The target is a DUF2262 domain-containing protein from Bacillota.

Target sequence: MLEIKDFIRNDEETDDRYICFNVNKCVKIFNKSIEDIEELRINIKNETLLENIISLINSYLKWLNQCEAVLKTYYEGELGEKVYDEWFNDIEVYSTDITFNSSQDYGATIYCGDQVIRDHILEVDFNQMNFEAIRLNG

Starting nanobody, numbered sequentially along the chain: EVQLVESGGGVVQPGRSLRLSCAASGFNFYIYTMHWVRQAPGKGLEWIGNIELGGGTNYNPSLKSLVTISRDDSTNTLYLQMNSLRAEDTAIYYCARSRIGRPNLNYWGKGTLVTVSS

Folding the sequences together gives this model.
């Protein structure tokens, strides 16, 4: 569970609609640790107080570690590739961008790689706790 | 920890060519967009260009004909080839790494000095 003290402002972000935070604590996405704290970004709208949304942030982080079935279904459907039993465990997470416009409007982009499409970065978009898109970069 | 170490700088005569290297460690080099930036004495930072995953390059239009950026992912090394050097190319040359999904340059090398002087 993240606490308010774990959030570090990243003042180098240029989108003035949001306050960008990094986290000074080990966080897992898709059950993988992101080692560079600057590659986990939590963006909160300027008028939103962190203390008012931290419960949702923690719930969303939990869901992002439990979304294997959702991700598998849409990966196979969108990319036309079949996955194997250990596929989710073999995913490497490079970066994560999470944005909260409100408690009713939030989502994430996960930048990751797998062993099926090896020469690309997979960009996985969620809208709240739903799959939105998967894109290949590379 | 992320480290970027430039080398290959020095004194060179006008009209000559020079290749700079940047040795990267502490991160998965091949997935990151890597950049070259320079700073002439008493001037601000000038972006030279970048190279993306897969080798696609983008250049500052004013420098496009004079520079080539390449990468060797097997040795985690970024290169800057500079041709037809002029006195105004005298600068400290930095390599840098952007964040995934953002244009911001979050890690920088210490730089290598290139002096173009006859």
């Amino acid at each position: 569970m993240l606490e308010i003290k774990d959030f570090i402002r990243n003042d180098e972000e240029t989108d003035d609609r949001y306050i960008c935070f990094n986290v000074n604590k080990c966080v897992k996405i898709f059950n993988k640790s992101i080692e560079d704290i600057e590659e986990l970004r939590i963006n909160i709208k300027n008028e939103t107080l962190l203390e008012n949304i931290i419960s949702l942030i923690n719930s969303y982080l939990k869901w992002l570690n439990q979304c294997e079935a959702v991700l598998k279904t849409y990966y196979e459907g969108e990319l036309g590739e079949k996955v194997y039993d250990e596929w989710f465990n073999d995913i490497e997470v490079y970066s994560t961008d999470i944005t909260f416009n409100s408690s009713q409007d939030y989502g994430a982009t996960i930048y990751c790689g797998d062993q099926v499409i090896r020469d690309h970065i997979l960009e996985v978009d969620f809208n709240q706790m739903n799959f939105e898109a998967i894109r290949l970069n590379g | 920890e992320v480290q970027l170490v430039e080398s290959g700088g020095g004194v060179v005569q006008p009209g000559r060519s020079l290749r700079l290297s940047c040795a990267a460690s502490g991160f998965n080099f091949y997935i990151y967009t890597m950049h070259w930036v320079r700073q002439a004495p008493g001037k601000g930072l000038e972006w030279i260009g970048n190279i993306e995953l897969g080798g696609g390059t983008n250049y500052n239009p004013s420098l496009k004909s004079l520079v080539t950026i390449s990468r060797d992912d097997s040795t985690n090394t970024l290169y800057l080839q500079m041709n037809s050097l002029r006195a105004e190319d005298t600068a400290i040359y930095y390599c840098a790494r952007s964040r995934i999904g953002r244009p911001n340059l979050n890690y920088w090398g210490k730089g290598t000095l290139v002096t173009v002087s006859s």

Every structure and binding outcome here is computed rather than measured.

The starting nanobody is our baseline, and it has no reliable modelled position on the target, so its contacts are unknown. What do Y32R in its CDR1 loop and N104W in CDR3 together do to predicted affinity? They leave it about where it was. The variant cannot be placed reliably either, and we keep neither change.

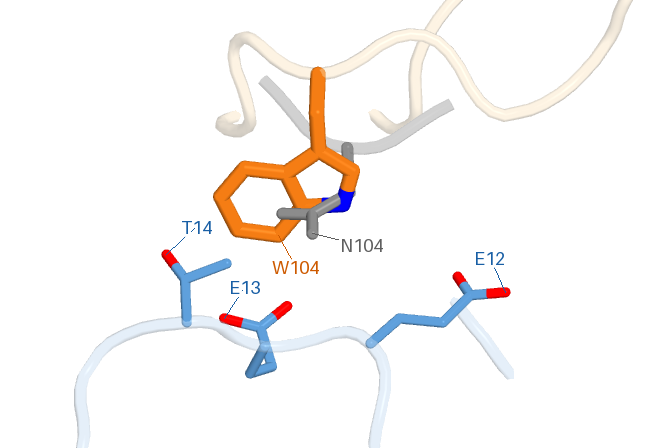
N104W, with the old side chain in gray, the new one in orange and target residues E12, E13 and T14 in blue. The close-ups each come from a single predicted structure, whose polar contacts are dashed; the description keeps to bonds found in a majority of the models.

Is predicted binding better after R99Q and L105Y, both in CDR3, or not? Not better; about the same, so the baseline stays. Q99 grazes target N10, E38, E39 and R41, and Y105 brushes target E12, contacts that are probably too light to add much.

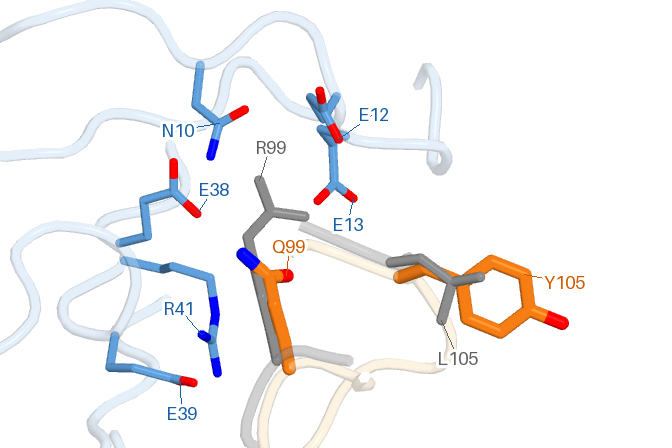
R99Q and L105Y with target N10, E12, E13, E38, E39 and R41.

How is the computed favourability of binding affected by Y107A, which strips an aromatic ring from CDR3? It goes down, and we keep the tyrosine. With no dependable pose before or after, contacts cannot tell us why.

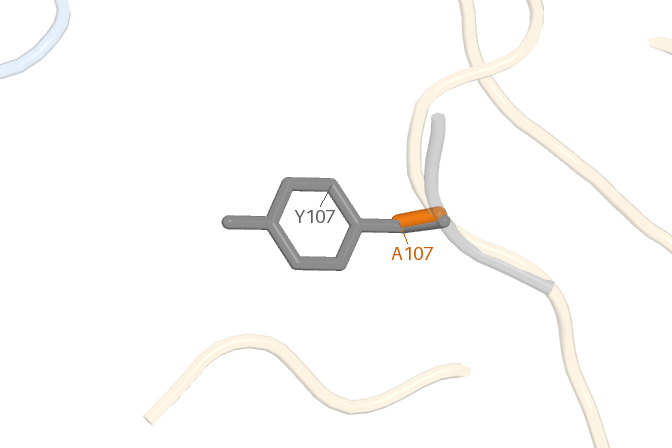
Y107A, with the old binder laid onto the new pose and no target residue near enough to draw.

What does Y30Q, an amide in place of a ring in CDR1, do to expected affinity? Very little. The nanobody still has no settled position, and the baseline stands.

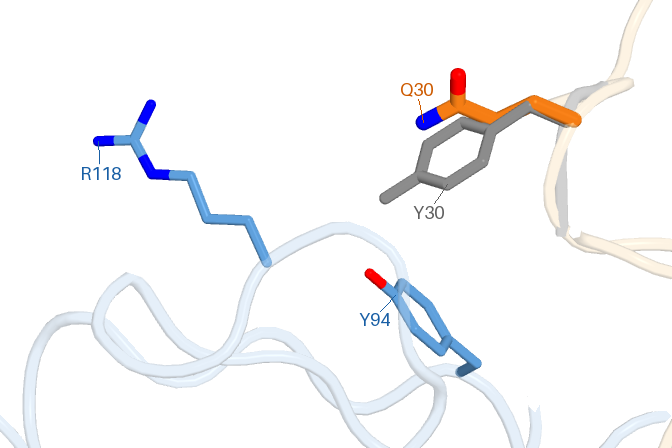
Y30Q with target Y94 and R118.

Does modelled binding improve with R99K, one positive side chain for another? No, it is essentially unchanged, and arginine stays. K99 forms salt bridges with target E12 and E13 and rests against E38. A positive charge suits that acidic patch, but arginine already carries one, which may be why nothing is gained.

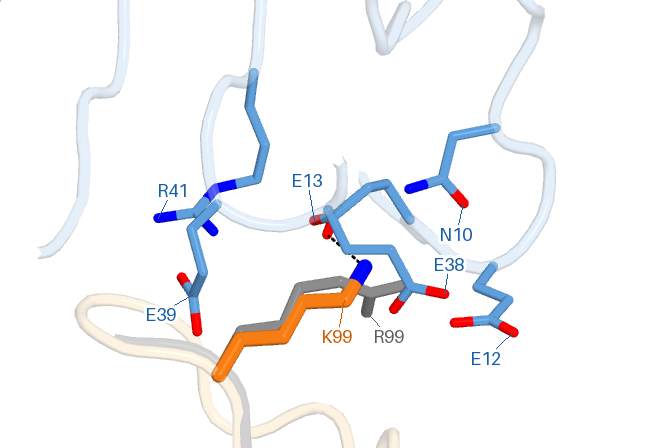
R99K with target N10, E12, E13, E38, E39 and R41.

What happens to the predicted favourability of binding when R102W trades a CDR3 charge for a bulky ring? It falls, so R102 remains. Losing a positive charge could hurt against an acidic target, though there is no trustworthy pose to check this against.

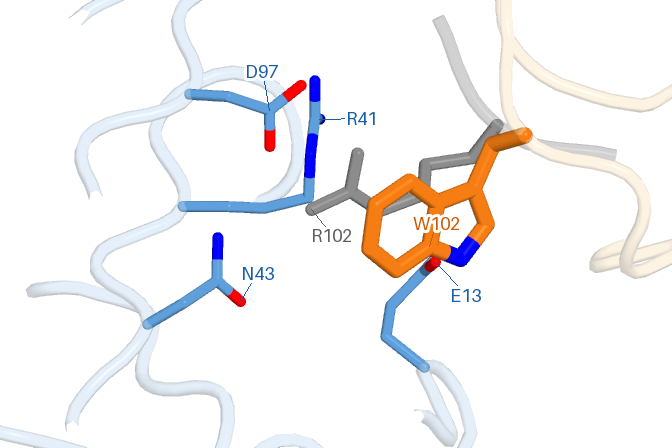
R102W with target E13, R41, N43 and D97.

What do Y30R in CDR1 and N104I in CDR3 do to predicted affinity? They raise it, and the pair enters the baseline. The nanobody now has a defined pose, in which R30 makes a salt bridge with target E92 and a hydrogen bond to Y94, while I104 only skims target E12 and E13. The charge pair is a plausible cause, but this round cannot separate the two changes.

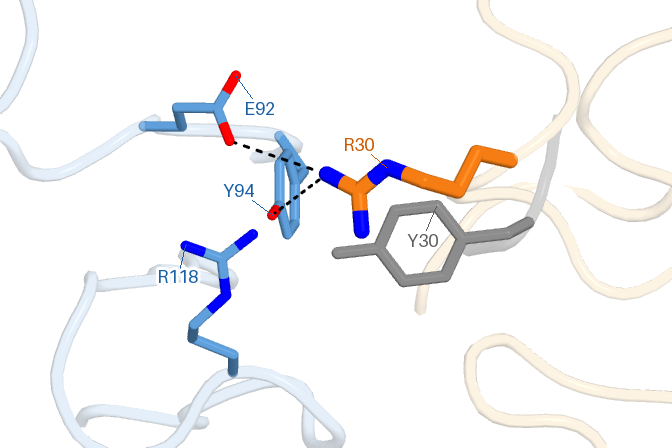
Y30R with target E92, Y94 and R118.

In this baseline, the nanobody's R99 forms salt bridges with target E12, E13 and E38. Its neighbour I100 lies against target E39, Y94, S95 and Y111, with backbone hydrogen bonds to E39 and R41. Is computed binding better after R99V with I100F, or not? It is about level, and we keep neither. V99 touches target E38 without the salt bridges, while F100 reaches Y94, S95, Y111 and I121. The pose shifts, and new contacts, including a salt bridge from binder R97 to target E39, may offset the losses.

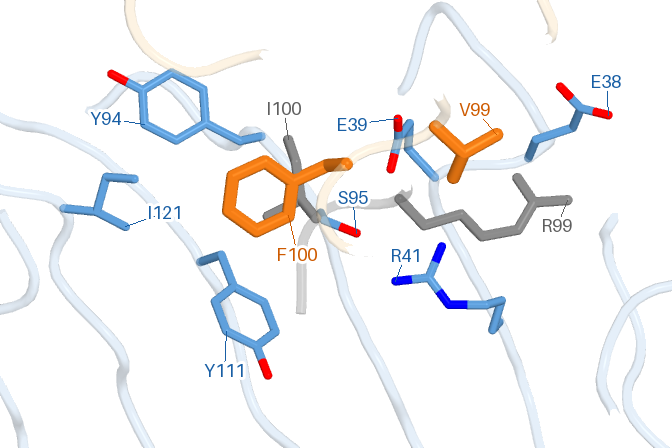
R99V and I100F with target E38, E39, R41, Y94, S95, Y111 and I121.

How does the modelled favourability of binding respond to I100V, which trims one carbon from that same isoleucine? It goes down, so isoleucine stays. V100 still meets target E39, S95 and Y111 but no longer Y94, suggesting that the shorter chain fills the site less well.

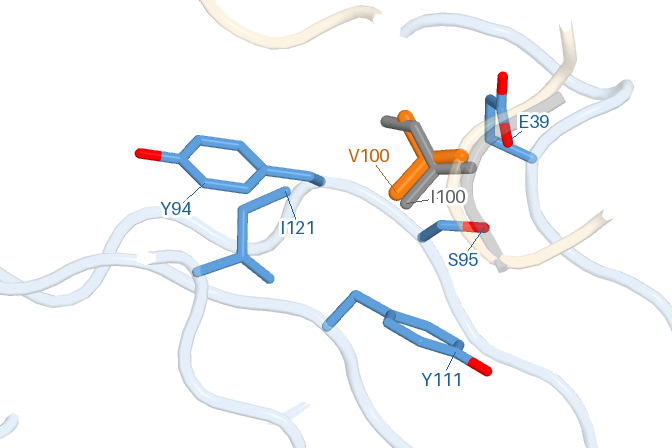
I100V with target E39, Y94, S95, Y111 and I121.

And what does I100W, a much larger side chain beside target Y94 and Y111, do to expected affinity? It reduces it sharply, and the change is dropped. The defined pose disappears, perhaps because the double ring is too big for the space.

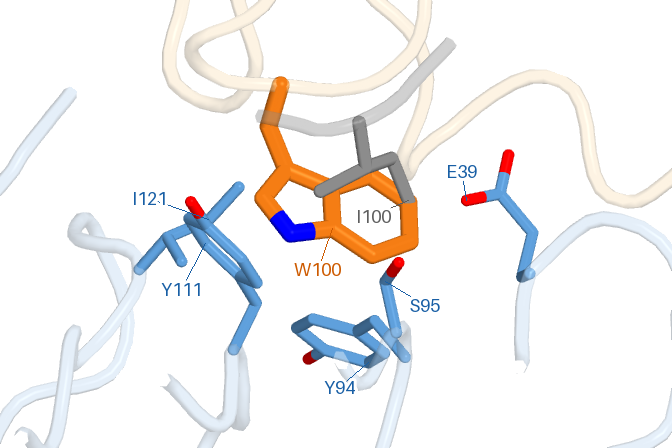
I100W laid onto the earlier design's pose, with target E39, Y94, S95, Y111 and I121.

In CDR2, L53 leans on target D119 and H120. Is predicted binding better after L53K? Better, yes, and K53 joins the baseline. It lies along target Y94 and I121 and hydrogen bonds to the backbone of R118 and H120. Lysine probably suits this spot because its carbon chain can pack while its amine reaches backbone oxygens. Binder E52 also gains contact with target G138, although R30 loses its hydrogen bond to target Y94.

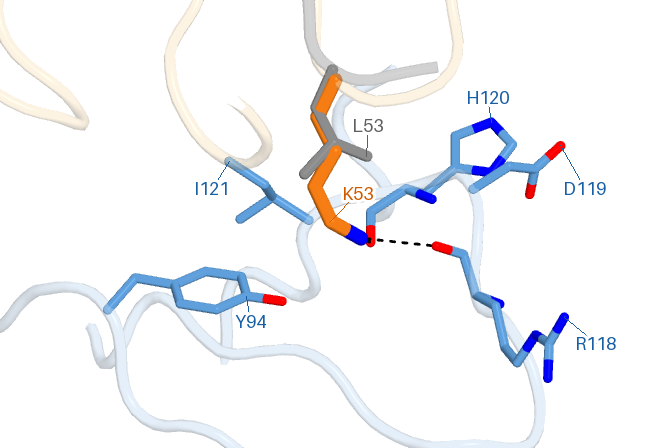
L53K with target Y94, R118, D119, H120 and I121.

The nanobody's I100 still sits against target E39, Y94, S95 and Y111. How is the computed favourability of binding affected by I100T? It drops steeply, and we keep isoleucine. No reliable pose remains. Threonine is branched like isoleucine, but shorter and polar, which likely makes it a poor partner for the tyrosine rings.

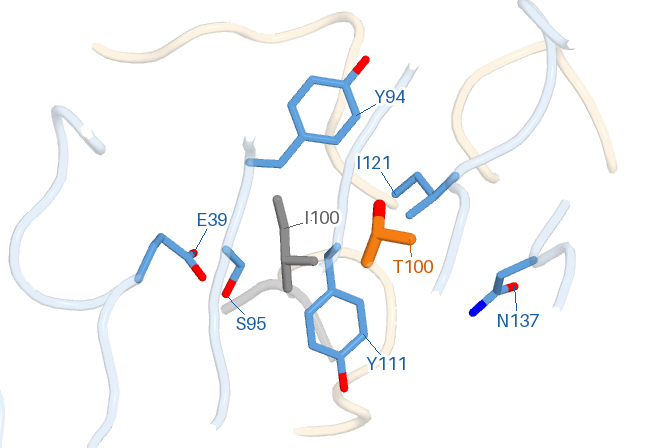
I100T laid onto the earlier design's pose, with target E39, Y94, S95, Y111, I121 and N137.

R97, in CDR3, makes only glancing contact with target D36 and E39. What does R97L do to modelled affinity? It reduces it, so R97 stays. Leucine finds no lasting partner, and nearby contacts rearrange: binder Y32 stops packing against target E39, and binder R99 exchanges its salt bridge to E12 for ones to D36 and E39. A positive charge near these acids may help even without close contact.

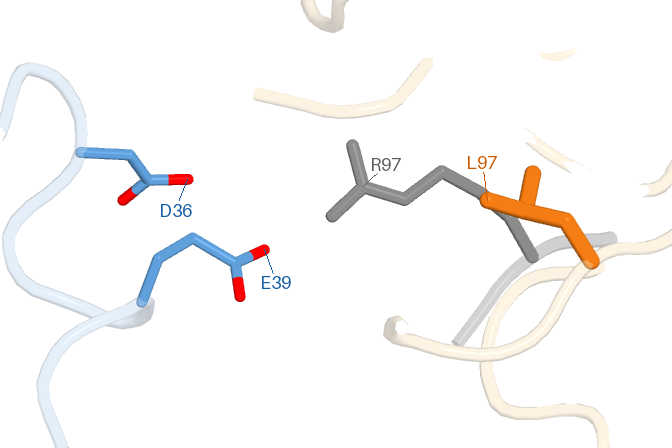
R97L with target D36 and E39.

Is predicted binding better when I100Q puts an amide where isoleucine meets target Y94 and Y111? No, it is far worse, and the baseline holds. The nanobody again loses its defined position. Glutamine has ample length, so its polarity or shape is the likelier problem.

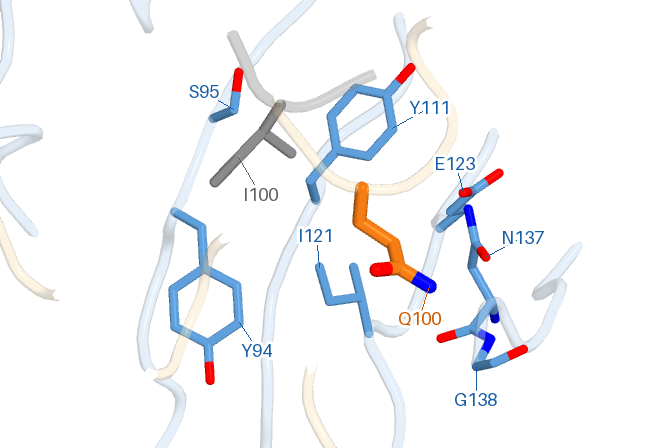
I100Q laid onto the earlier design's pose, with target residues including Y94, S95, Y111 and I121.

S98, in CDR3, has no consistent contact with the target. How does S98Q affect the expected favourability of binding? It goes up, and Q98 enters the baseline. Glutamine has no consistent contact either, so any effect is presumably indirect. Binder K53 gains a hydrogen bond to target Y94, R99 trades its salt bridge with target E13 for one with E39, and I100 loses its packing on target Y94 and its backbone bond to E39. The loop may settle differently, but this mixed picture does not clearly explain the gain.

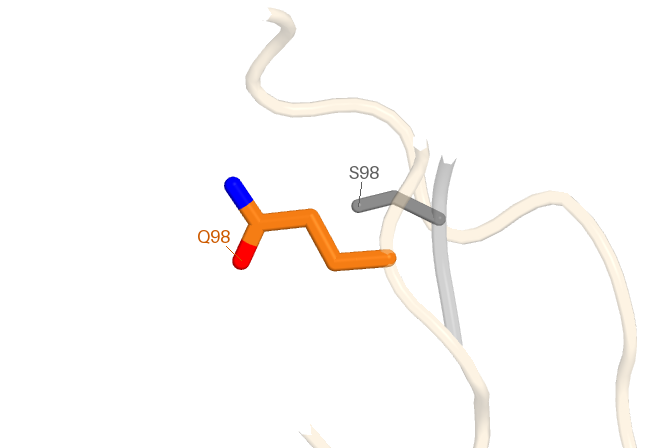
S98Q, with no target residue near enough to draw.

Binder R99 now pairs with target E12, E38 and E39, while lying close to the like charge of R41. What does R99A do to predicted affinity? It cuts it severely, and arginine stays. Alanine scarcely reaches target E39 and R41; binder I100 also loses its packing on E39, and binder Y107 its hydrogen bond to E38. The salt bridges and packing apparently outweigh any repulsion from R41.

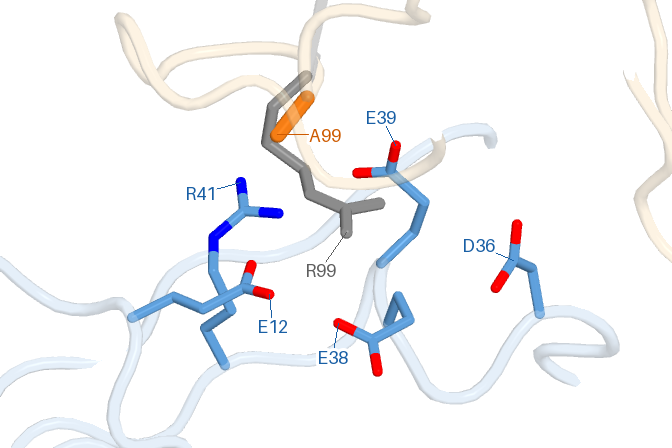
R99A with target E12, D36, E38, E39 and R41.

With R99 among those glutamates and I100 against target E39, S95 and Y111, is computed binding better after R99V and I100F on the present baseline? No, it is much worse, and the pair is set aside. No dependable pose emerges. The same pair was neutral before K53 and Q98 arrived, so perhaps the compensating shift is no longer available.

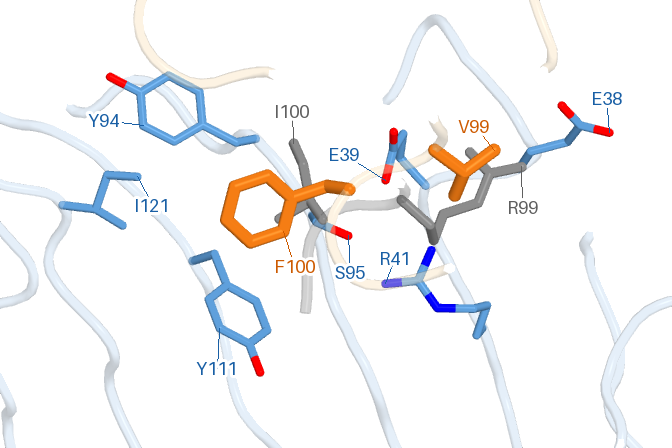
R99V and I100F with target E38, E39, R41, Y94, S95, Y111 and I121.

In CDR1, R30 holds a salt bridge with target E92. How is the modelled favourability of binding affected by R30N? It falls a long way, so we keep R30. Asparagine makes no stable contact, binder K53 loses its hold on target Y94, and binder E52 parts from target G138. This single change suggests that the salt bridge also helps keep CDR2 in place.

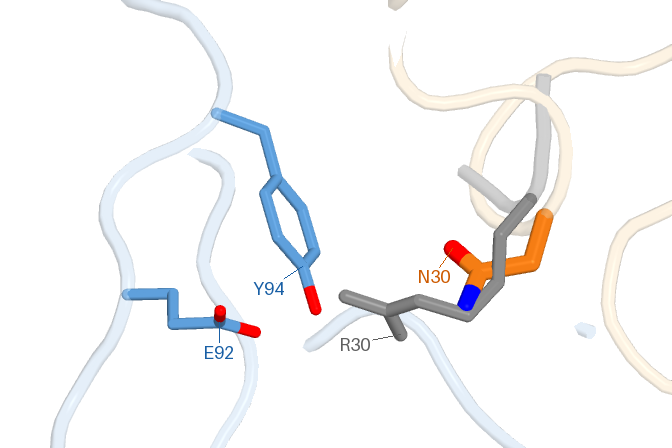
R30N with target E92 and Y94.

The best design overall carries Y30R, L53K, S98Q and N104I. It is predicted to bind far better than the start, with moderate confidence in the modelled interface.

Its sequence: EVQLVESGGGVVQPGRSLRLSCAASGFNFRIYTMHWVRQAPGKGLEWIGNIEKGGGTNYNPSLKSLVTISRDDSTNTLYLQMNSLRAEDTAIYYCARQRIGRPILNYWGKGTLVTVSS

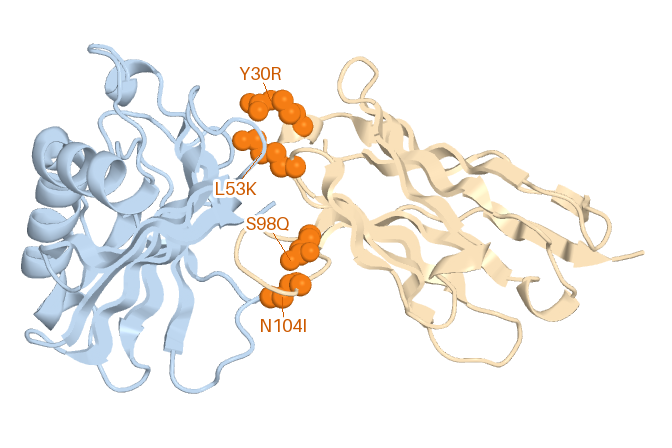
The whole final complex, with the target in pale blue, the binder in pale orange and side chains that differ from the start as orange spheres.

So what does this target want from a binder? The predictions favour long, positive side chains facing its acids: binder R30 at target E92, R97 at D36, R99 among E12, E38 and E39, and R102 at E13 and D97. At binder position 100 they favour a medium-sized hydrophobic residue, isoleucine, against target E39, S95 and Y111. At 53 they favour lysine, which reaches target Y94 and the backbone of R118 and H120.

Around these, binder Y32 hydrogen bonds to target D36 and E39, binder Y107 does so to E38, and Q98 seems to help indirectly. The predictions argue against removing those arginines or Y107, and against making position 100 smaller, polar or as bulky as tryptophan.